# Nanobody mutations at the surface of a phasin domain-containing protein

The target is a phasin domain-containing protein from Chlorogloeopsis fritschii.

Target sequence: MHQISEENVHLTFKHALLAKKHGDFVVAIGKRLQKHENLMVQEYGYSIEQYGKLIQYYATQSLMYSKLLMQGHHVADFYTKAVESRMMAAKVHSMAVSIYSRAIEETIDRVSDRMCLS

Starting nanobody, numbered sequentially along the chain: QVQLQESGGGLVQAGGSLRLSCKASGIPLDVNVLTWYRQAPGKERELVALIFFDGTTDTVDSVKGRFTISRDNVQNTVYLEMNNLKPEDTAVYYCNAEDMDTDVDYWGQGTQVTVSS

Modelled complex:
């Protein structure tokens, strides 16, 4: 029994759970931005919400594969799928952060015209 | 209260087909990960197939190409379509639904599949 593989499975599960929480948070941010007066901010908000849902999907896949491994269901490539799914969640999270930064820049650039922000 | 109820098992000759159903009540299936397991006499329970709430599926190699998992969110039912059945597929088949938000899972009572040669 390899100690590294058991520890790696538990770490993968912990990281997948965190990714799930990040996806939930990104969805909430996207929904909040869609209530903004500025139409460009609303459009960014919609995109952010869709990325948040995609983060949730990848995180859930990683979480399930990790849980199956912890339960002793050792099927070929489940560890690889758990890691790859979590990496995809992280990649999508970075994309959402980039879009959020552009949404904030849009609100700053129009402060004189749009004092009712959020 | 959550209940999962399997049906569609039975006795079938090798090469035949069966469609198992697992009807859920008390939970919506589109927010759960749904899994079929099987357990043959004297053996440990093994994974057969799973479906994620975005519709992505996975199946174990021993049944790939023969079994297909699917779901119907209107009927709140998950299916296992089993084709080209072999005697080694003989087992009790169990449906599992896991709520990934609460970390709670639910099991059906199982349905017997027997494949004669």
């Amino acid at each position: 029994m390899h100690q590294i593989s058991e520890e790696n499975v538990h770490l993968t599960f912990k990281h997948a759970l965190l990714a799930k929480k990040h996806g939930d948070f990104v969805v909430a941010i996207g929904k909040r931005l869609q209530k903004h007066e500025n139409l460009m901010v609303q459009e960014y908000g919609y995109s952010i919400e869709q990325y948040g849902k995609l983060i949730q999907y990848y995180a859930t896949q990683s979480l399930m594969y990790s849980k199956l491994l912890m339960q002793g269901h050792h099927v070929a490539d489940f560890y690889t799928k758990a890691v790859e799914s979590r990496m995809m969640a992280a990649k999508v999270h970075s994309m959402a952060v980039s879009i959020y930064s552009r949404a904030i820049e849009e609100t700053i650039d129009r402060v004189s015209d749009r004092m009712c922000l959020s | 209260q959550v209940q999962l109820q399997e049906s569609g098992g039975g006795l079938v000759q090798a090469g035949g087909s069966l469609r198992l159903s697992c009807k859920a009540s008390g939970i919506p299936l589109d927010v759960n990960v749904l899994t079929w397991y099987r357990q043959a006499p004297g053996k440990e329970r093994e994974l057969v197939a799973l479906i994620f709430f975005d519709g992505t599926t996975d199946t174990v190699d021993s049944v790939k190409g023969r079994f297909t998992i699917s779901r119907d969110n209107v009927q709140n039912t998950v299916y296992l379509e089993m084709n080209n059945l072999k005697p080694e597929d003989t087992a009790v088949y169990y449906c599992n639904a896991e709520d990934m938000d609460t970390d709670v899972d639910y099991w059906g009572q199982g349905t017997q599949v027997t494949v004669s040669s």

All structures and binding effects described here are computed predictions, not measurements.

## CDR2 and the target helix around Tyr57 and Tyr65

Carrying F52Y and F53T, the binder is predicted to bind far worse than the starting design, which remains the incumbent. In that design, CDR2 residue Phe52 rests against target Gln61, Met64 and Tyr65, and binder Phe53 against target Tyr57 and Thr60. The mutant has no reliable pose, so the added hydroxyl at 52, the lost ring at 53, or both could be responsible.

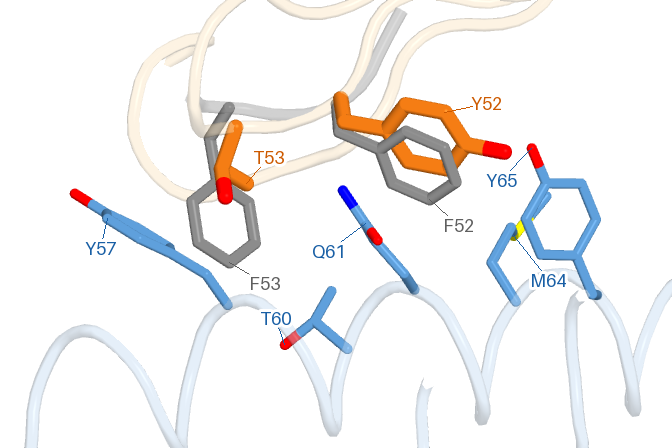
F52Y and F53T overlaid on the earlier pose near target Tyr57, Met64 and Tyr65, with old side chains gray, new ones orange and target residues blue. The close-ups each come from a single predicted structure, whose polar contacts are dashed; the text goes by what most predictions agree on, which may be fewer bonds.

L50Y and D54E on the binder send predicted binding sharply down. Binder Leu50 only grazes target Leu68, while binder Asp54 lies against target Tyr57. Both replacements are larger and might crowd the helix, but the mutant cannot be placed well enough to tell.

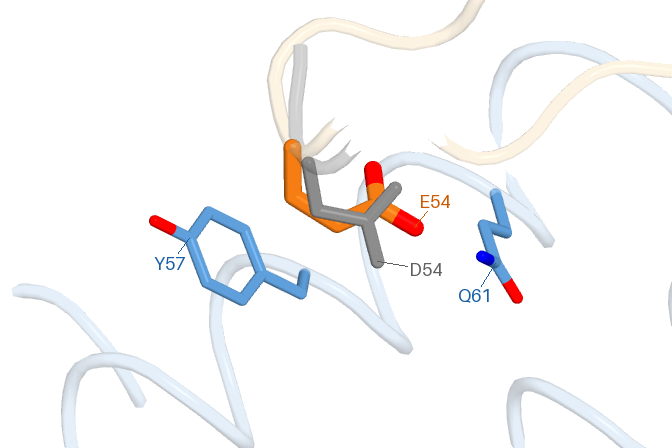
D54E overlaid on the earlier pose, with target Tyr57 and Gln61.

With F52L and D58K, the modelled association deteriorates severely. Binder Asp58 donates its negative charge to a salt bridge with target Lys81 and hydrogen-bonds to target Tyr65. A lysine there would plausibly repel Lys81, while leucine at 52 gives up the aromatic face. No dependable pose emerges, and the effects cannot be separated.

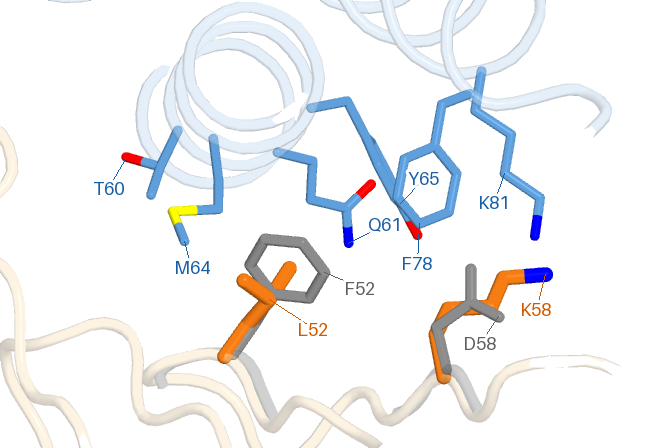
F52L and D58K overlaid on the earlier pose, with target Met64, Tyr65, Phe78 and Lys81.

## CDR3 near target Lys67, and the CDR2 contacts

The N32Y and D103Y mutant looks like an improvement in predicted binding and becomes the incumbent. In CDR3, position 103 exchanges a salt bridge with target Lys67 for tyrosine packing against target Leu17 and Leu63, and framework Tyr37 loses its contact with target His73. Covering the leucines may outweigh those losses. Binder position 32 makes no consistent contact before or after, although an indirect contribution is possible.

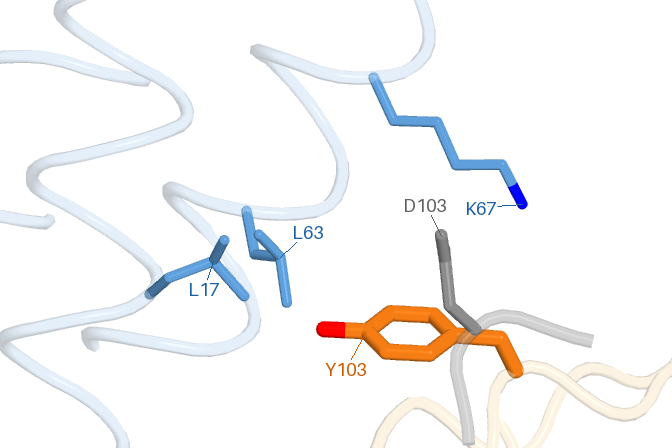
D103Y with target Leu17, Leu63 and Lys67.

In short, the prediction for F52H with E98S is much worse. The incumbent's Phe52 packs around target Met64, and its Glu98 forms a salt bridge with target Lys67. The mutant's placement is uncertain, but a more polar ring and the loss of the negative charge could each weaken the interface.

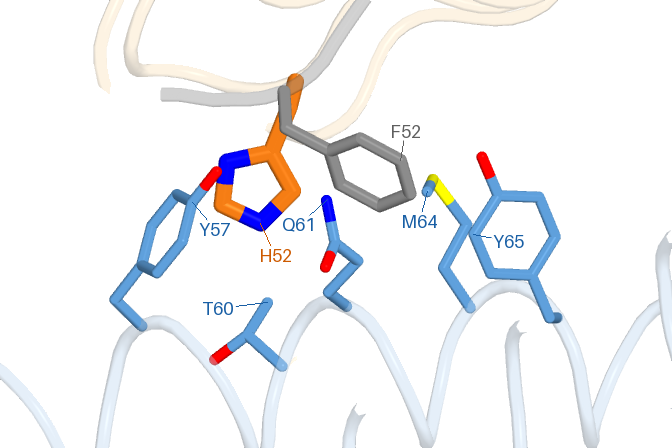
F52H with target Tyr57, Gln61, Met64 and Tyr65.

Carrying F52Y and Y103F, the binder is expected to bind far more weakly than the incumbent. One hydroxyl is added to the ring facing target Gln61, Met64 and Tyr65, and another is removed from the ring facing target Leu17 and Leu63. No convincing pose results. Suspicion falls on F52Y, which also appeared in the first mutant, though neither mutant isolates it.

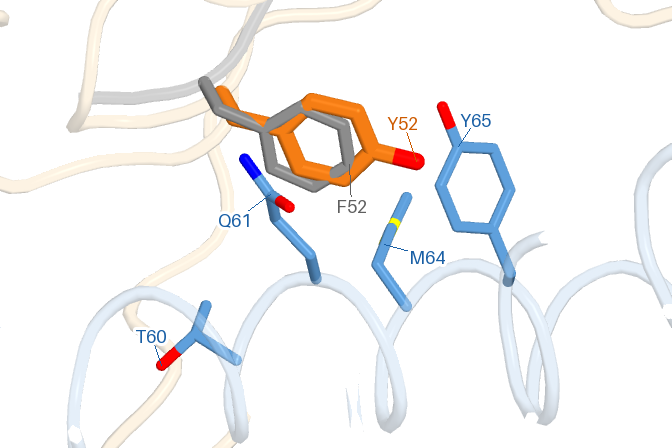
F52Y overlaid on the earlier pose, with target Thr60, Gln61, Met64 and Tyr65.

F53L, D58M and Y103T together bring computed binding steeply down. Methionine cannot reproduce the polar links from binder Asp58 to target Tyr65 and Lys81, and the other mutations remove rings that lie against target Tyr57 and Thr60, and Leu17 and Leu63. With the new contacts unresolved, any of these losses may matter.

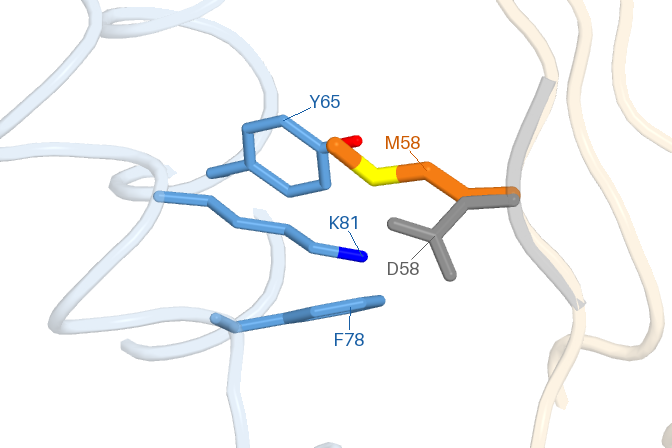
D58M overlaid on the earlier pose, with target Tyr65, Phe78 and Lys81.

With F53Q and Y103N, the predicted association improves, and both mutations are carried forward. Aromatic packing gives way to light contacts, binder Gln53 brushing target Thr60 and binder Asn103 brushing target Lys67, while framework Tyr37 regains target His73. These contacts do not readily explain the gain. Both rings are evidently dispensable, which suggests that D58M may have been the main liability in the previous mutant.

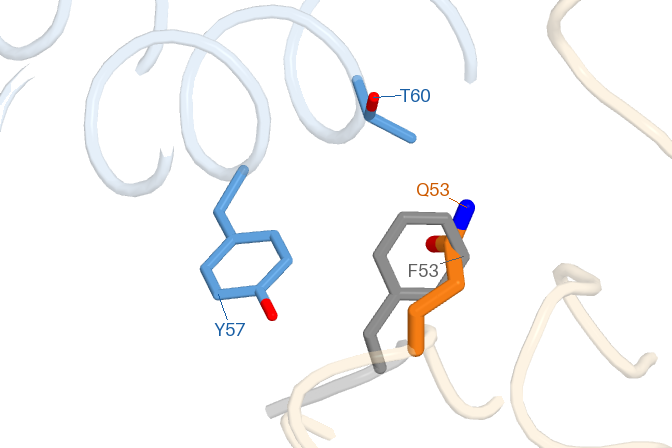
F53Q with target Tyr57 and Thr60.

## Binder position 101 and target Lys20

The Q53P and D101L mutant looks like a large step backward in the model. The incumbent's Gln53 hardly meets target Thr60, but its Asp101 forms a salt bridge with target Lys20. Leucine removes that charge and proline restricts the CDR2 backbone. Without a trustworthy pose, the cause stays open.

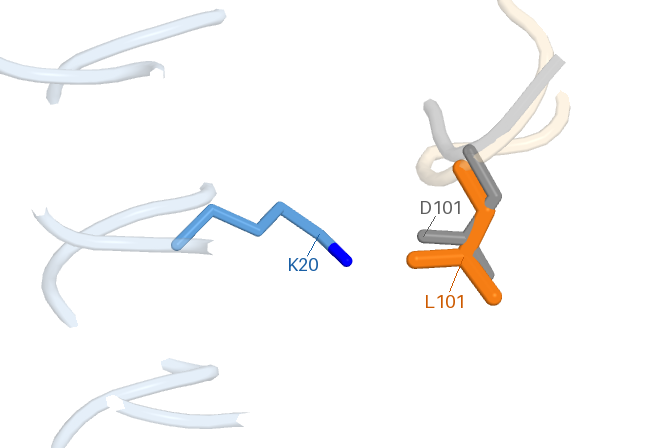
D101L overlaid on the earlier pose, with target Lys20.

In a word, the prediction for D54G, D101L and D105E is better, and this mutant becomes the incumbent. Binder Leu101 replaces the salt bridge with packing against target Lys20 and Gln56, plus a backbone hydrogen bond to Lys20. The methylene groups of those polar side chains may offer leucine a suitable surface. Binder Gly54 keeps a faint contact with target Tyr57, binder Glu105 just reaches target Lys67, and framework Tyr37 again leaves target His73. No single mutation can take the credit, but D101L is clearly tolerated in this setting.

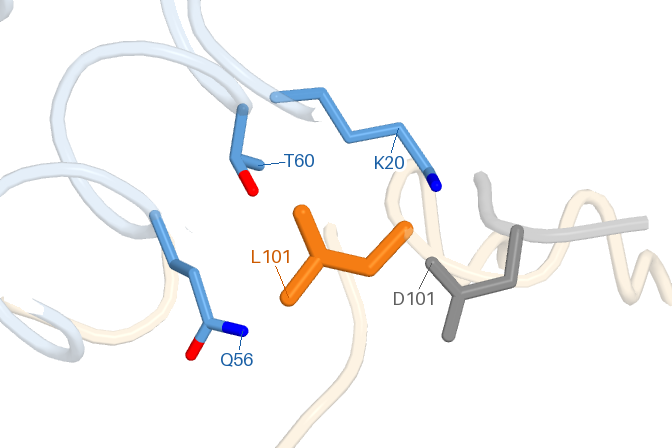
D101L with target Lys20, Gln56 and Thr60.

## The charge pairs at target Lys67 and Lys81

Carrying T56Y and E98P, the binder is predicted to bind much worse than the incumbent. Binder Thr56 only skims target Tyr57 and Gln61, whereas binder Glu98 lies along target Lys67 and pairs with its charge. Proline removes that pairing and may distort CDR3, and tyrosine adds bulk to CDR2. The mutant finds no well-defined position on the target.

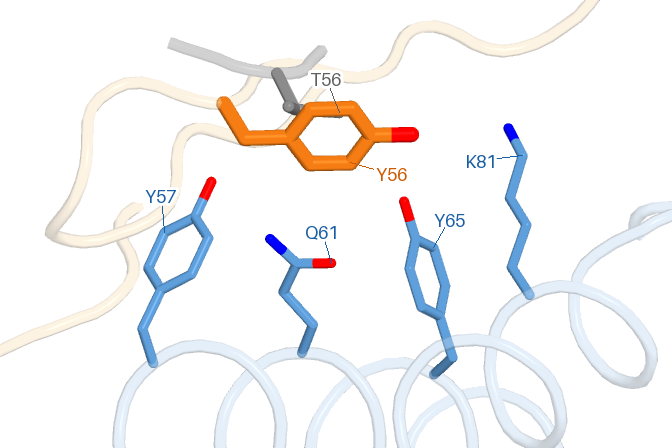
T56Y with target Tyr57, Gln61, Tyr65 and Lys81.

D58L and E105Q on the binder lower modelled binding greatly. The incumbent's Asp58 engages target Tyr65, Phe78 and Lys81, while its Glu105 has only a marginal contact with target Lys67. Both charges disappear, and no reliable pose remains. Position 58 is the likelier cause, since a leucine side chain supplies neither a hydrogen bond nor a salt bridge.

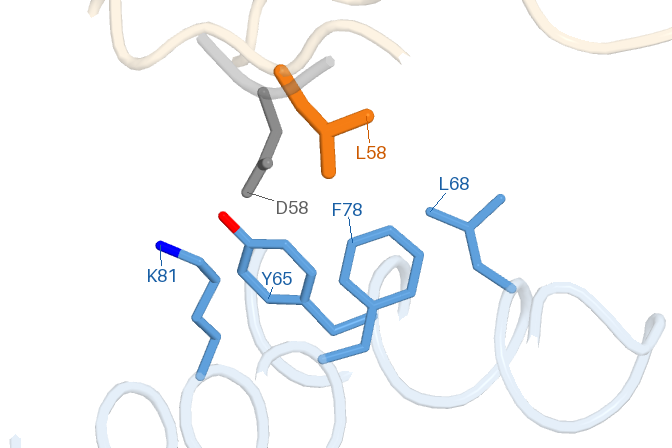
D58L with target Tyr65, Leu68, Phe78 and Lys81.

## The loops facing target Gln56, Tyr57 and Thr60

With G54K and E105D, the computed association deteriorates sharply. Binder Lys54 packs against target Tyr57, which glycine only grazed, but the shorter Asp105 no longer reaches target Lys67, and binder Phe52 loses a contact it has by now made with target Thr60. A side chain at 54 may shift CDR2 at the expense of Phe52.

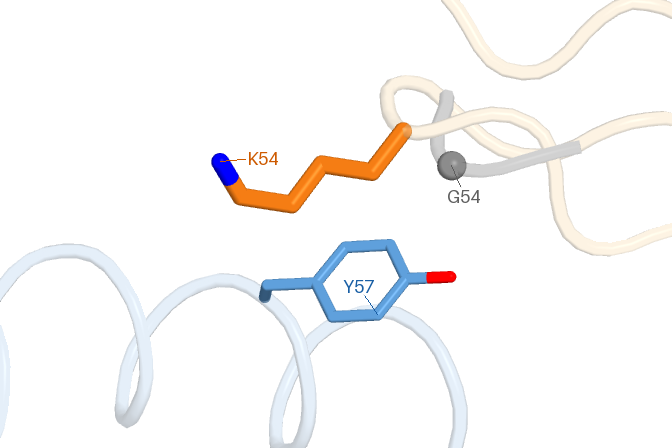
G54K with target Tyr57.

The G54S and L101K mutant looks like a major setback for predicted binding. Binder Ser54 also gains packing against target Tyr57. Binder Lys101, however, only brushes target Lys20, losing leucine's backbone hydrogen bond and its packing there and at target Gln56, perhaps because the lysines repel. As in the preceding mutant, added contact with Tyr57 does not rescue a design that gives up Gly54.

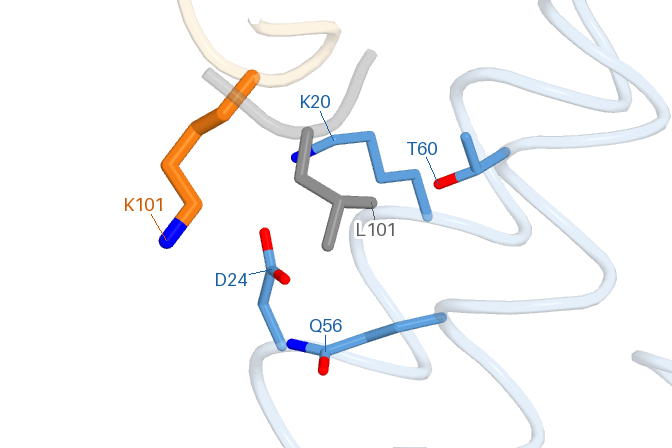
L101K with target Lys20, Asp24, Gln56 and Thr60.

For V31D with Q53P, the predicted verdict is better, and both mutations join the incumbent. Binder position 31 has no persistent target contact in either form, and proline gives up glutamine's slight contact with target Thr60, so the contacts do not explain the gain. Proline may favor a useful CDR2 shape now that Gly54 follows it. Its earlier pairing with Leu101 fared badly, which points to a dependence on the surrounding sequence.

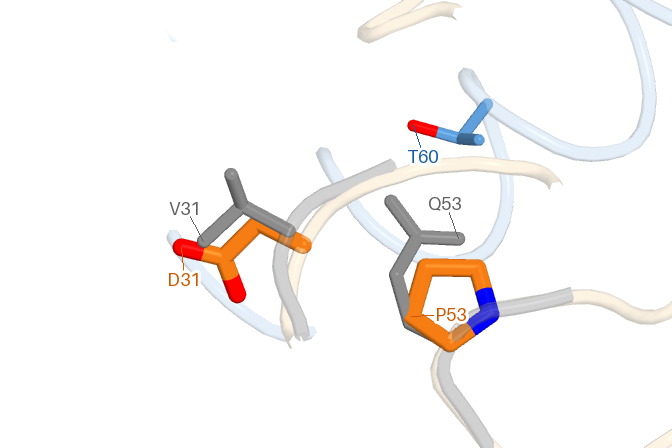
Q53P and V31D with target Thr60.

## The surface around target Met64 and its flanks

Carrying F52Y and T56D, the binder is modelled to bind far worse than the incumbent. Binder Phe52 nestles among target Thr60, Gln61, Met64 and Tyr65, and binder Thr56 lightly meets target Tyr57 and Gln61. The mutant cannot be placed reliably. The new charge at 56 may contribute, but every mutant containing F52Y has fared badly, consistent with little room for a hydroxyl.

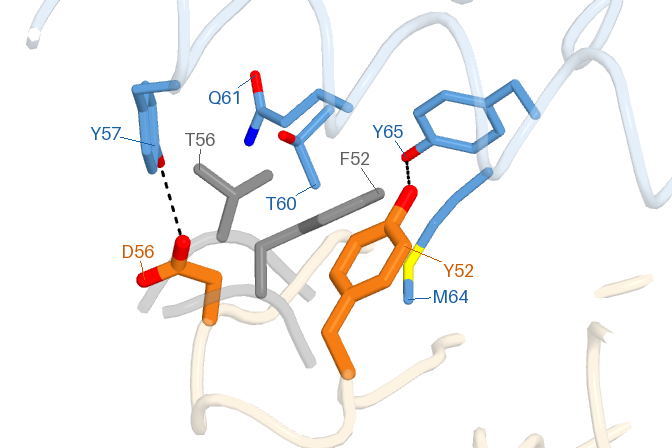
F52Y and T56D with target Tyr57, Gln61, Met64 and Tyr65.

T35V and D58P take expected binding far below that of the incumbent. Binder Thr35 scarcely contacts target Met64, and valine is similar in size. Proline at 58 removes the carboxylate that binds target Tyr65 and Lys81 and could also disturb the backbone. It is the more plausible cause, although the mutant's pose is undetermined.

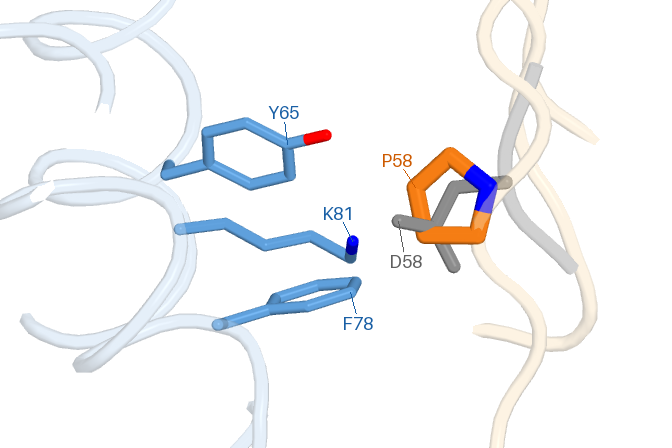
D58P with target Tyr65, Phe78 and Lys81.

With T35S and L101E, the predicted association weakens greatly. Binder Ser35 keeps the faint contact with target Met64. Binder Glu101 trades leucine's packing against target Gln56 for a salt bridge with target Lys20, but also sits near the like charge of target Asp24. Elsewhere, binder Thr56 gains a hydrogen bond to target Tyr57, while binder Leu47 and Asp58 lose their packing against target His73 and Phe78, respectively. Repulsion and lost packing may together outweigh the new polar bonds.

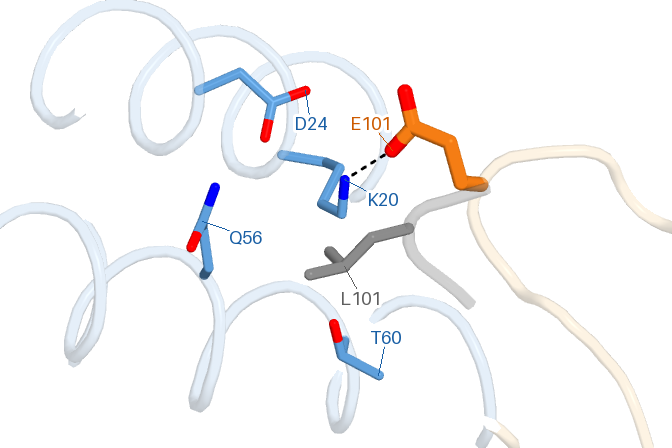
L101E with target Lys20, Asp24, Gln56 and Thr60.

## The whole interface

The best design is the incumbent established by V31D and Q53P. Relative to the starting nanobody it carries V31D, N32Y, F53P, D54G, D101L, D103N and D105E, and it is predicted to bind far better, with a confidently modelled interface.

Final sequence: QVQLQESGGGLVQAGGSLRLSCKASGIPLDDYVLTWYRQAPGKERELVALIFPGGTTDTVDSVKGRFTISRDNVQNTVYLEMNNLKPEDTAVYYCNAEDMLTNVEYWGQGTQVTVSS

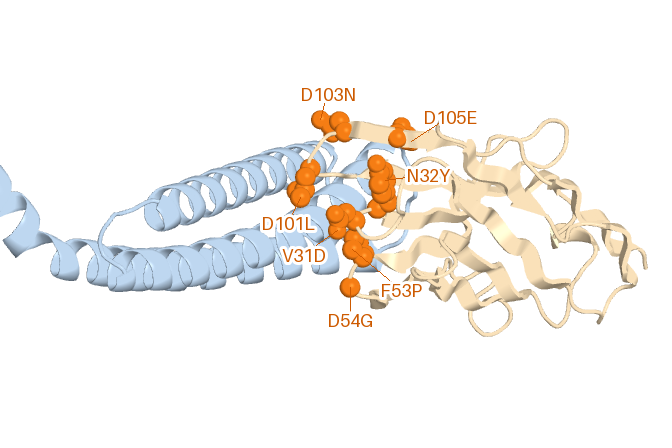
The final complex, with the target pale blue, the binder pale orange and side chains that differ from the start shown as orange spheres.

The predictions favor a hydrophobic center on this mostly helical site. Binder Val33, Phe52 and Met100 gather around target Met64, and framework Leu47 covers target Leu68, His73 and Phe78. Of these binder residues, only Phe52 was varied. Acidic side chains flank the center, with binder Asp58 engaging target Tyr65 and Lys81 despite nearby target Asp77, and binder Glu98 pairing with target Lys67. At the edges, the favored binder has leucine at 101 against target Gln56 and proline followed by glycine at 53 and 54, and it needs no aromatic ring at 53 or 103.

Because the mutations always came in groups, each preference is an inference. The predictions argue against tyrosine, histidine or leucine at binder position 52, removal of the acids at 58 and 98, lysine or serine in place of Gly54, and a charge of either sign at 101, where target Lys20 and Asp24 are both close.